Changing a minibinder against a Planococcaceae SRPBCC protein

A phenylalanine sits on one of the target's strands, in a site rich in methionines and bordered by acidic loops. The target is an SRPBCC domain-containing protein from Planococcaceae, possibly a single domain of it, and the binder has 88 residues. Structures and outcomes here all come from computer prediction, and no experiment confirms them.

Target sequence: MSAKKTISRVEGLELIMERSFDAPKERVYSMFIEPDHIVRWWGPNGWETTVYKMEVKPGGVWHYCMRSPEGQEAWGKSIYREVDPPDRLVYVDAFSDEQGNEVTGMPVMLITLDFSSEGPGSKVISRTAFETQEELQKIIDMQAVEGMTETYDRLDNYLKEQQQS

Starting binder sequence: MPPAFFSLARVSVRYSDGSSGDFQPLLTLKREEGTDRYRGALVLYDRDANEAKYFPIEYDGLDDDPDVLRLRFLSELSADEVRVRLRR

Backbone model:
Amino acid sequence: MSAKKTISRVEGLELIMERSFDAPKERVYSMFIEPDHIVRWWGPNGWETTVYKMEVKPGGVWHYCMRSPEGQEAWGKSIYREVDPPDRLVYVDAFSDEQGNEVTGMPVMLITLDFSSEGPGSKVISRTAFETQEELQKIIDMQAVEGMTETYDRLDNYLKEQQQS
Amino acid sequence: MPPAFFSLARVSVRYSDGSSGDFQPLLTLKREEGTDRYRGALVLYDRDANEAKYFPIEYDGLDDDPDVLRLRFLSELSADEVRVRLRR
């Protein structure tokens, strides 16, 4: 783990995660909405992300695949609800197949990202809302907190690379 | 979709009627802080049905082979037993 911390907690039916970055919120926001950036950092350590569609507008689709070093595939599909650069991003997120059909038996999640300035840097607050405690617990048991922590560490490293060039 | 999935092991499923199924397994395990117990999930994805079945996991003992966990799913599988071989 780097010295920077990802903080997590559960409040009701929401999983809340917070992470600070050493970049302005405008730059951090762009990392979430540009396919050329998101493929560089999205996913747990060792996984590679490919974007198949990314229409960053209300009603638009983000359809992607994460692949493990062993060749396992995990597909996701998000439908954007709010796109308010550089402050807020809201989307409905689901597990999918390669055609973008929602996987039966997995939670559908409402994700709200809020970006704010923190001195010369920024802070991202993520709220993942579930319909039930059972659905929230499924995602916790699948180690989403740990995986998203690794993902934010990868974003932090990517932001540092961008600063050096 | 949370970027938390990884494969630890091969998973074989045998149903009580003698049939079997091929699944894309997703196994997550985390040691509970301050204990020797583990908590996580086994997710079995059926590509043909586009369906995932989720099974919460608690580590319930060691197999004679230290690289194998015996997972017991008391209420959610028709199978009596699932064995998972950990990769070191």
């Amino acid at each position: 783990m780097s010295a920077k911390k990802t903080i997590s907690r559960v409040e009701g039916l929401e999983l809340i995660m917070e992470r600070s970055f050493d970049a302005p919120k405008e730059r951090v926001y762009s990392m979430f909405i540009e396919p050329d950036h998101i493929v560089r950092w999205w996913g747990p350590n060792g996984w590679e992300t490919t974007v198949y569609k990314m229409e960053v507008k209300p009603g638009g689709v983000w359809h992607y695949c994460m692949r493990s070093p062993e060749g396992q595939e995990a597909w996701g599909k998000s439908i954007y609800r709010e796109v308010d650069p550089p402050d807020r991003l809201v989307y409905v997120d689901a597990f999918s197949d390669e055609q973008g059909n929602e996987v039966t038996g997995m939670p559908v999640m409402l994700i709200t990202l809020d970006f704010s300035s923190e001195g010369p840097g920024s802070k991202v607050i993520s709220r993942t809302a579930f319909e039930t405690q059972e659905e929230l617990q499924k995602i916790i048991d699948m180690q989403a907190v740990e995986g998203m922590t690794e993902t934010y560490d990868r974003l932090d490293n990517y932001l540092k690379e961008q600063q050096q060039s | 979709m949370p970027p938390a999935f990884f494969s630890l092991a091969r998973v074989s499923v045998r149903y009580s009627d003698g049939s079997s199924g091929d699944f894309q397994p997703l196994l997550t395990l985390k040691r509970e802080e301050g204990t020797d117990r583990y908590r996580g999930a086994l997710v079995l994805y059926d590509r043909d049905a586009n369906e995932a079945k989720y099974f919460p996991i608690e580590y319930d003992g060691l197999d004679d082979d230290p690289d194998v966990l015996r997972l017991r799913f008391l209420s959610e599988l028709s199978a009596d037993e699932v064995r998972v071989r950990l990769r070191r």

That phenylalanine is target Phe95, and the binder's N-terminal loop initially lies against it. The binder's fourth strand pairs with the backbone of target Thr104 and continues toward the helix bearing target Lys138 and Asp141. Each variant changes binder residues in the parent sequence, meaning the best design so far, and is compared with it.

Pro25 to Asn and Leu29 to Ser in the second strand, with Tyr45 to His in the third, leave the ranking about level. Positions 25 and 29 only graze target Gln72 and Gln143, before and after. Histidine rests on target Val103 as tyrosine does, so a smaller ring appears adequate there.

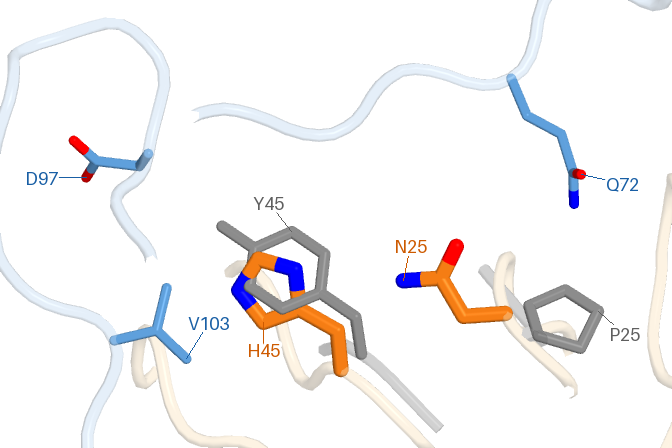
Tyr45 to His and Pro25 to Asn near target Gln72, Asp97 and Val103, with old side chains gray, new ones orange and target residues blue. The close-ups each come from a single predicted structure, whose polar contacts are dashed; the description keeps to bonds found in a majority of the models.

A variant combining Arg47 to Ile, Ala52 to Leu and Tyr54 to Phe ranks worse. In the parent, loop residue Arg47 forms a salt bridge with target Glu98. On the fourth strand, Ala52 pairs with target Thr104 and touches Met106, while Tyr54 hydrogen-bonds to target Asp141. The variant has no reliable placement, so lost charge, crowding by leucine and the missing hydroxyl cannot be told apart.

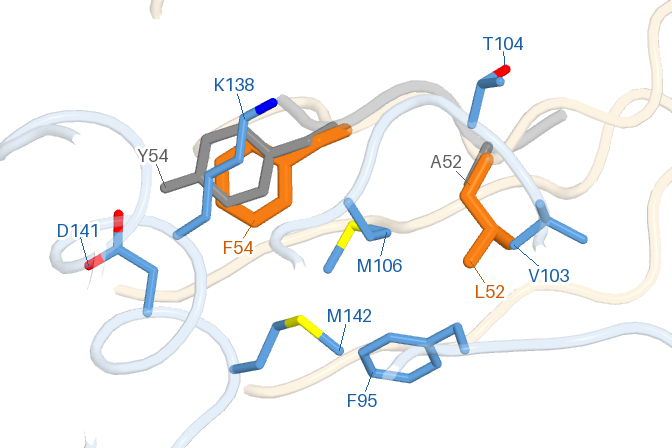
Ala52 to Leu and Tyr54 to Phe near target Thr104, Met106, Lys138 and Asp141.

With Pro2 to Glu in the N-terminal loop and Gly40 to His in the third strand, predicted affinity falls sharply. Pro2 brushes target Met66, Met109, Ile139 and Ala144, and Gly40 just reaches target Asp141. A charge in nonpolar surroundings could be costly, as could a ring where glycine stood, but no dependable complex emerges to show which matters.

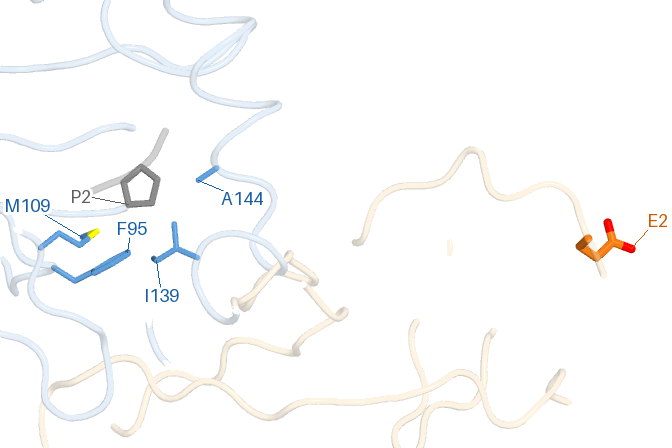
Pro2 to Glu, overlaid on the parent's pose, near target Phe95, Met109, Ile139 and Ala144.

Val13 to Tyr in the first strand and Pro66 to Asp in a loop make little difference to the ranking. Neither position holds a lasting contact with the target in either form. Elsewhere, binder Met1 trades target Phe95 for Leu15 and Pro2 settles against target Trp42 and Met66, suggesting some play in the N-terminus.

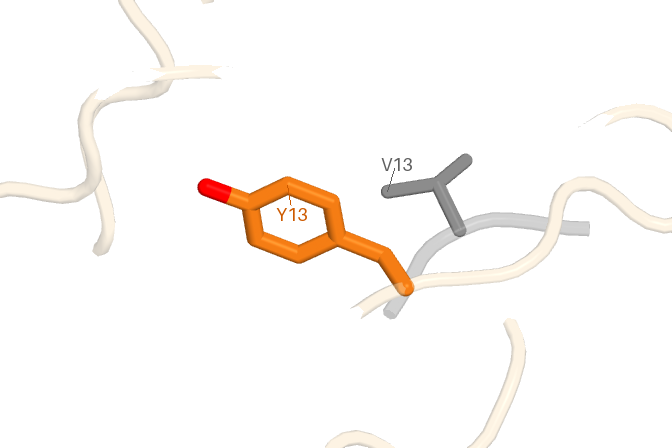
Val13 to Tyr, with no target residue near enough to draw.

Pairing Pro2 to Leu with Asn50 to Tyr gives a much poorer predicted binder, with no trustworthy pose. The parent's Asn50, on the fourth strand, nestles against target Asp97 and Val103, hydrogen-bonds to the backbone of Asn101 and Glu102, and pairs with Thr104. Asparagine's compact amide suits such a loop and a large ring may not, although the leucine could also be responsible.

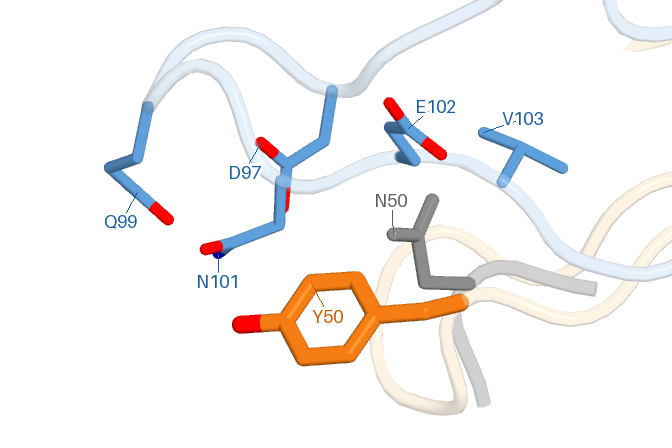
Asn50 to Tyr beside target Asp97, Asn101, Glu102 and Val103.

The ranking holds steady under Leu77 to Asp in a loop, plus Val82 to Ala and Arg83 to Ser in the sixth strand. None of these residues, old or new, engages the target consistently. The salt bridge from binder Arg39 to target Asp141 disappears, as in the other level variants so far, so it seems dispensable.

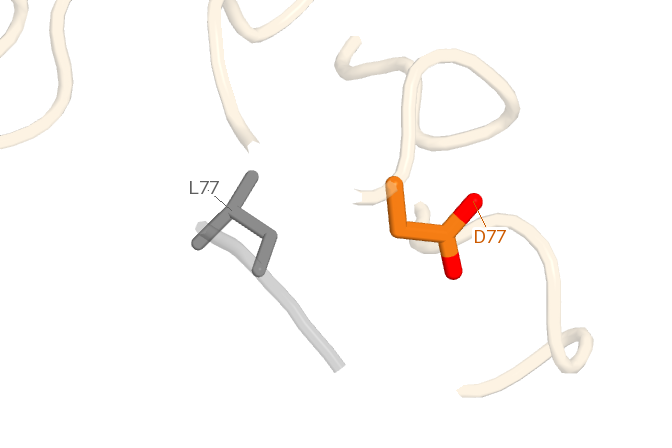
Leu77 to Asp, with the parent overlaid on the new pose and no target residue within drawing range.

When Phe6 to Met, Asn50 to His and Tyr54 to Lys are made together, the modelled interface deteriorates severely. Phe6, in the N-terminal loop, only skims target Trp47 in the parent. Histidine may not reproduce the hydrogen bonds of Asn50, and the new lysine could be repelled by target Lys138, against which Tyr54 lies. Without a credible pose, both ideas remain conjecture.

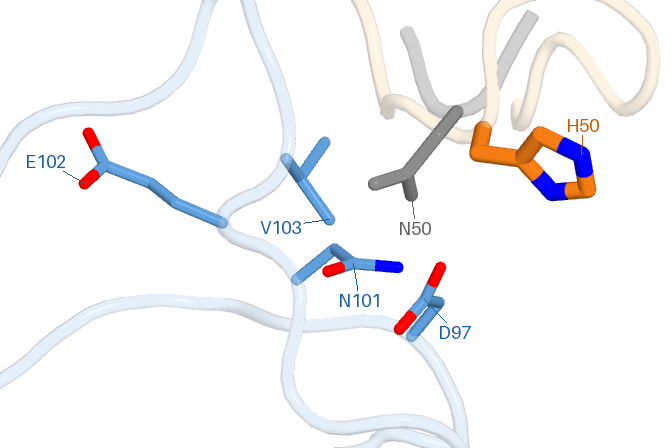
Asn50 to His, superposed on the parent's pose, by target Asp97, Asn101, Glu102 and Val103.

Tyr54 to Trp, alongside Arg87 to Gln near the C-terminus, ranks about the same as the parent. Tryptophan gives up tyrosine's packing and hydrogen bond with target Asp141, keeps Lys138, and reaches Met106 and Met142. Added nonpolar contact may offset the loss. Glutamine drops the faint contact Arg87 makes with target Glu70.

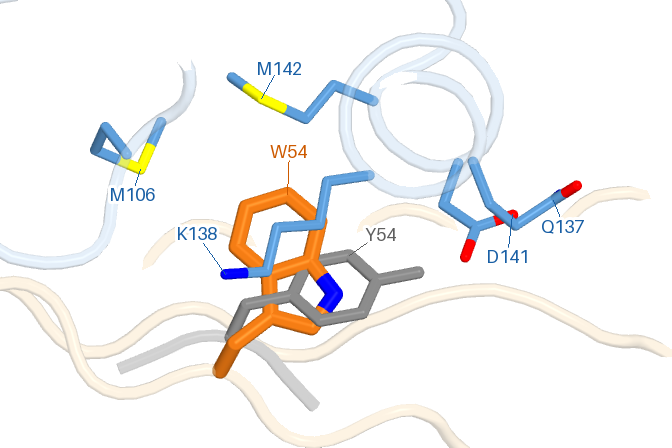
Tyr54 to Trp among target Met106, Lys138, Asp141 and Met142.

Predicted affinity falls with Met1 to Phe and Asn50 to Arg. Position 1 keeps its backbone hydrogen bonds to target Tyr64 and Asp93, but its packing moves from Tyr64, Met66 and Ala74 to Met109, Ile139 and Ala144, with Phe95 retained. Arginine still pairs with target Thr104 and now rests on Asn101, yet loses the packing on Asp97 and Val103 and the hydrogen bonds to Asn101 and Glu102. That looser hold on the loop is a plausible cause.

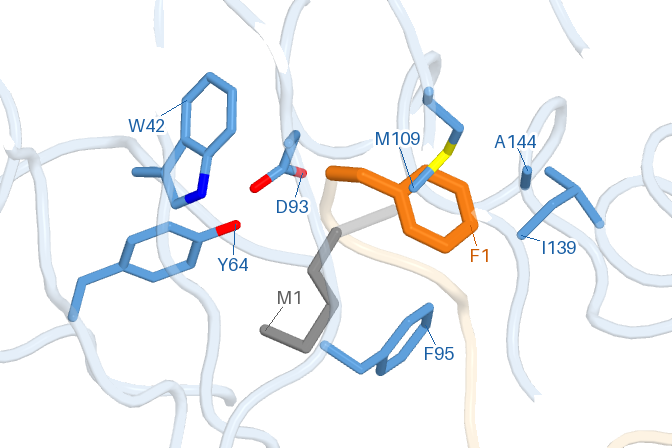
Met1 to Phe amid target Tyr64, Asp93, Phe95, Met109, Ile139 and Ala144.

Ala4 to Lys together with Asn50 to Asp ranks far worse, and the binder finds no convincing position. Ala4, in the N-terminal loop, lies against target Gln143 in the parent, where lysine may be too long. Aspartate matches asparagine's size but cannot donate side-chain hydrogen bonds, and it would bring negative charge toward target Asp97 and Glu102.

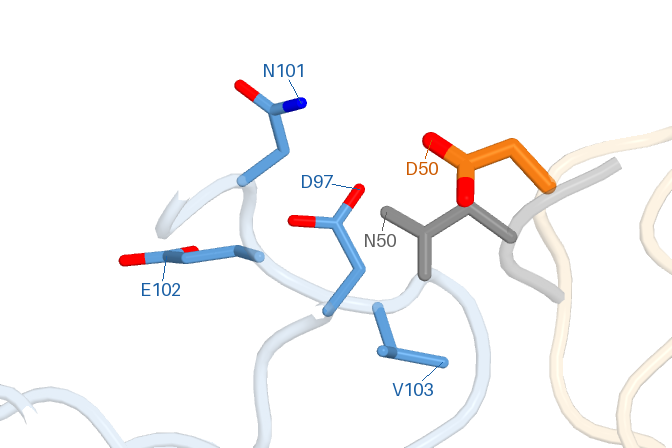
Asn50 to Asp next to target Asp97, Asn101, Glu102 and Val103.

Met1 to Asn, Pro2 to Tyr and Phe6 to Leu, all in the N-terminal loop, leave predicted affinity essentially unchanged. None of the new residues stays in contact with the target, so even Met1's hydrogen bonds and packing vanish. The contacts do not explain this tolerance, though the starting loop may simply contribute little. The starting design remains the parent sequence.

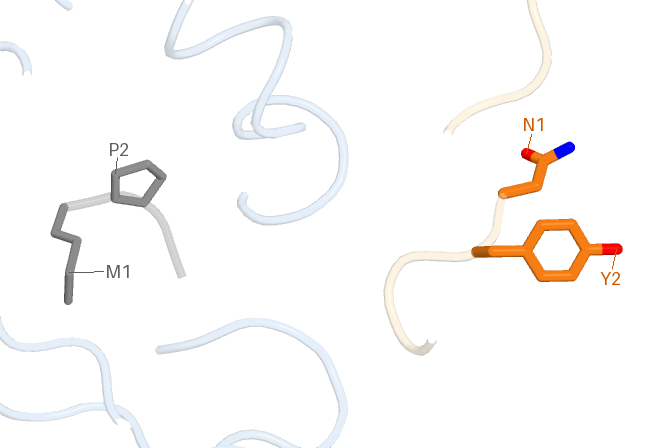
Met1 to Asn and Pro2 to Tyr, with the parent placed on the new pose and no target residue close enough to show.

With Met1 to Phe, Pro3 to Phe and Phe6 to Glu, the modelled interface improves. Phe1 retains the backbone bonds to target Tyr64 and Asp93 and now lies against Met109, Ile111, Ala144 and Met148. Pro3 in the parent touches target Gly43, Pro44, Met148 and Thr151, whereas Phe3 sits among Phe95, Met109, Ile139, Met142 and Ala144. Binder Pro2 gains target Trp42, Gly43 and Met148, and Glu6 merely grazes target Trp47 and Gln72. The rings probably fill this hydrophobic patch more fully, since flexible methionines mold well around aromatics. No single change can take the credit, and Phe1 also appears in a poorer variant. This becomes the parent sequence.

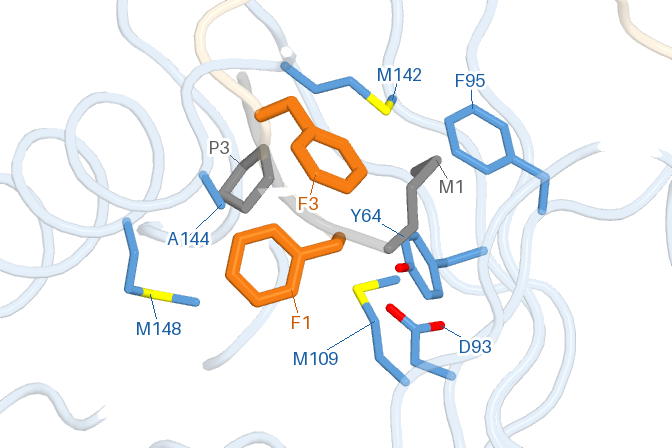
Met1 to Phe and Pro3 to Phe with target Tyr64, Asp93, Phe95, Met109, Met142, Ala144 and Met148.

Two loop changes, Val11 to Pro and Glu32 to Ile, yield a better predicted binder. Neither position keeps in touch with the target before or after, so contacts offer no explanation. An effect on the binder's own shape is possible. Both changes are carried forward.

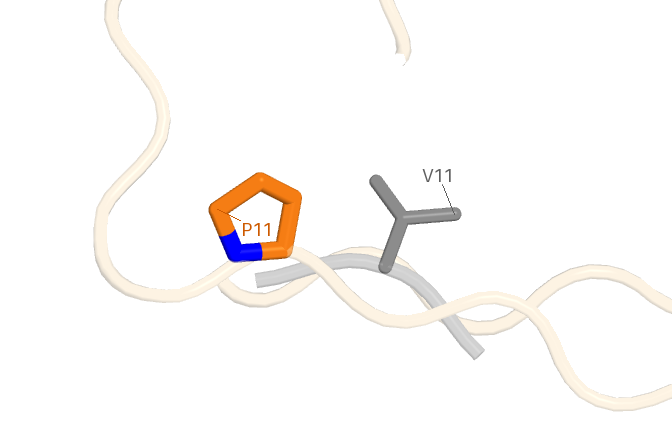
Val11 to Pro, with no target residue in drawing distance.

Phe3 to Tyr, Asn50 to Ala and Ala52 to Gly together lower predicted affinity greatly. Tyrosine keeps target Phe95, Met142 and Ala144 but loses Met109 and Ile139, perhaps because its hydroxyl suits that nonpolar space poorly. Nearby, binder Phe5 leaves target Ala74 and Phe95. Positions 50 and 52 still pair with the backbone of target Thr104, but the former loses Asp97, Glu102 and Val103, and the latter Met106. Backbone pairing alone appears insufficient.

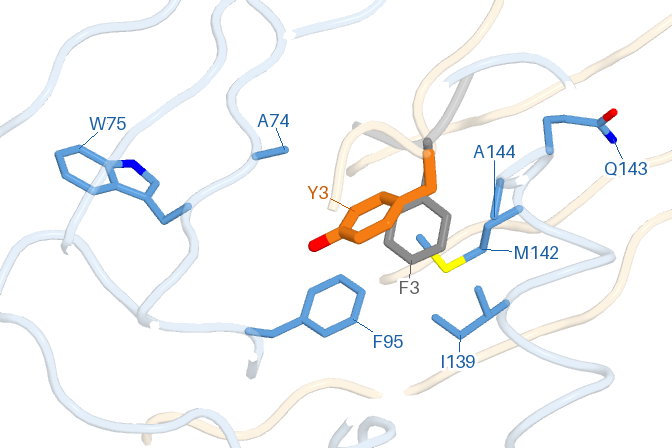
Phe3 to Tyr near target Phe95, Ile139, Met142 and Ala144.

A variant carrying Pro2 to Leu and, on the fourth strand, Glu51 to Tyr ranks much worse. Pro2 in this parent lies against target Trp42, Gly43, Met148 and Thr151, while leucine makes no lasting contact. The binder shifts, and Phe1 loses target Tyr64, Asp93 and Met109. Position 51 only brushes target Val103 and Thr104 either way. Proline's rigidity may organize the loop once it carries these aromatics, a role that would matter less in the starting loop, which tolerates tyrosine there.

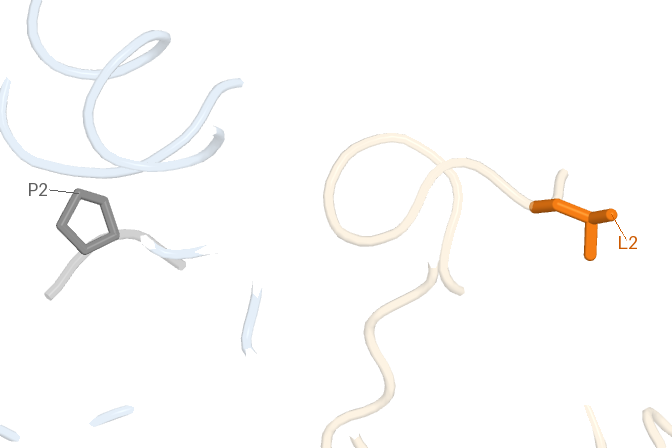
Pro2 to Leu, with the parent overlaid on the new pose and no target residue near enough to include.

Predicted affinity rises with Tyr54 to Phe and the loop change Leu62 to Ser. Phenylalanine keeps the packing that tyrosine has in this parent against target Met106, Lys138, Asp141 and Met142, while shedding the hydrogen bond to Asp141. Position 62 has no steady contact in either form. As with tryptophan, the ring seems to matter more than the hydroxyl, which suggests that Phe54's earlier poor showing comes from its companion changes. The gain itself cannot be assigned to either change, and both are kept.

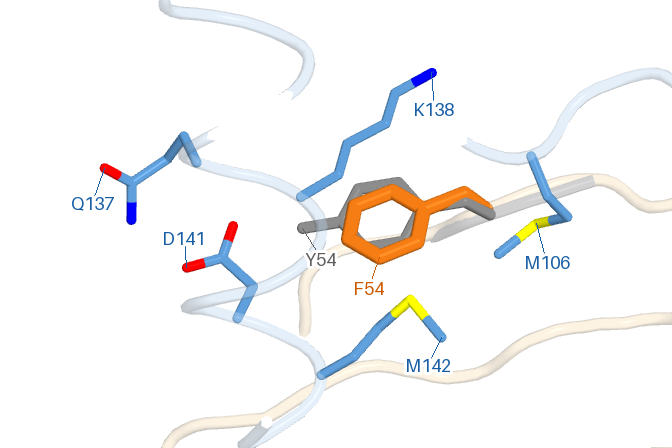
Tyr54 to Phe against target Met106, Lys138, Asp141 and Met142.

This variant is the best overall, ranking far better than the start, with a confidently predicted interface. It carries Met1 to Phe, Pro3 to Phe, Phe6 to Glu, Val11 to Pro, Glu32 to Ile, Tyr54 to Phe and Leu62 to Ser.

Final binder sequence: FPFAFESLARPSVRYSDGSSGDFQPLLTLKRIEGTDRYRGALVLYDRDANEAKFFPIEYDGSDDDPDVLRLRFLSELSADEVRVRLRR

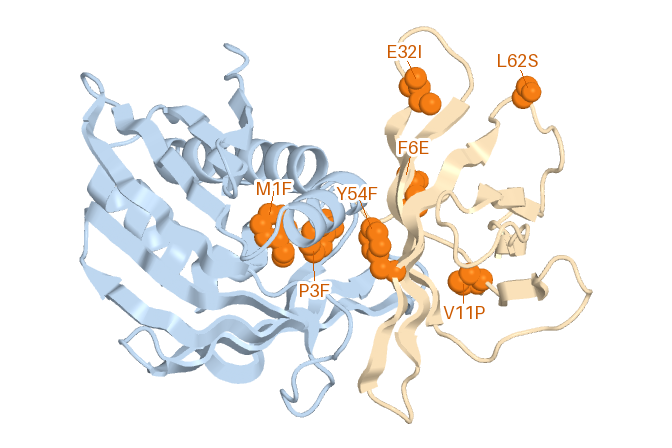
The whole final complex, with the target pale blue, the binder pale orange and side chains that differ from the start as orange spheres.

The predictions favor a binder that fills the hydrophobic patch around target Phe95, Met109, Ala144 and Met148 with phenylalanines at positions 1 and 3, keeping proline between them. Binder Phe5 extends that packing to target Trp47 and Met66. On the fourth strand, they favor asparagine at 50 for the target's acidic loop, alanine at 52 against target Met106, and an aromatic ring at 54 beside target Lys138 and Met142. Salt bridges from binder Lys30, Arg47 and Arg87 to target Glu146, Glu98 and Glu70 complete the modelled interface, though their individual worth is untested.

The predictions weigh most consistently against replacing Asn50, since every variant that does so ranks worse. They also disfavor leucine or glutamate at 2, tyrosine at 3, lysine at 4 or 54, and leucine or glycine at 52, with the caution that each is seen only alongside other changes.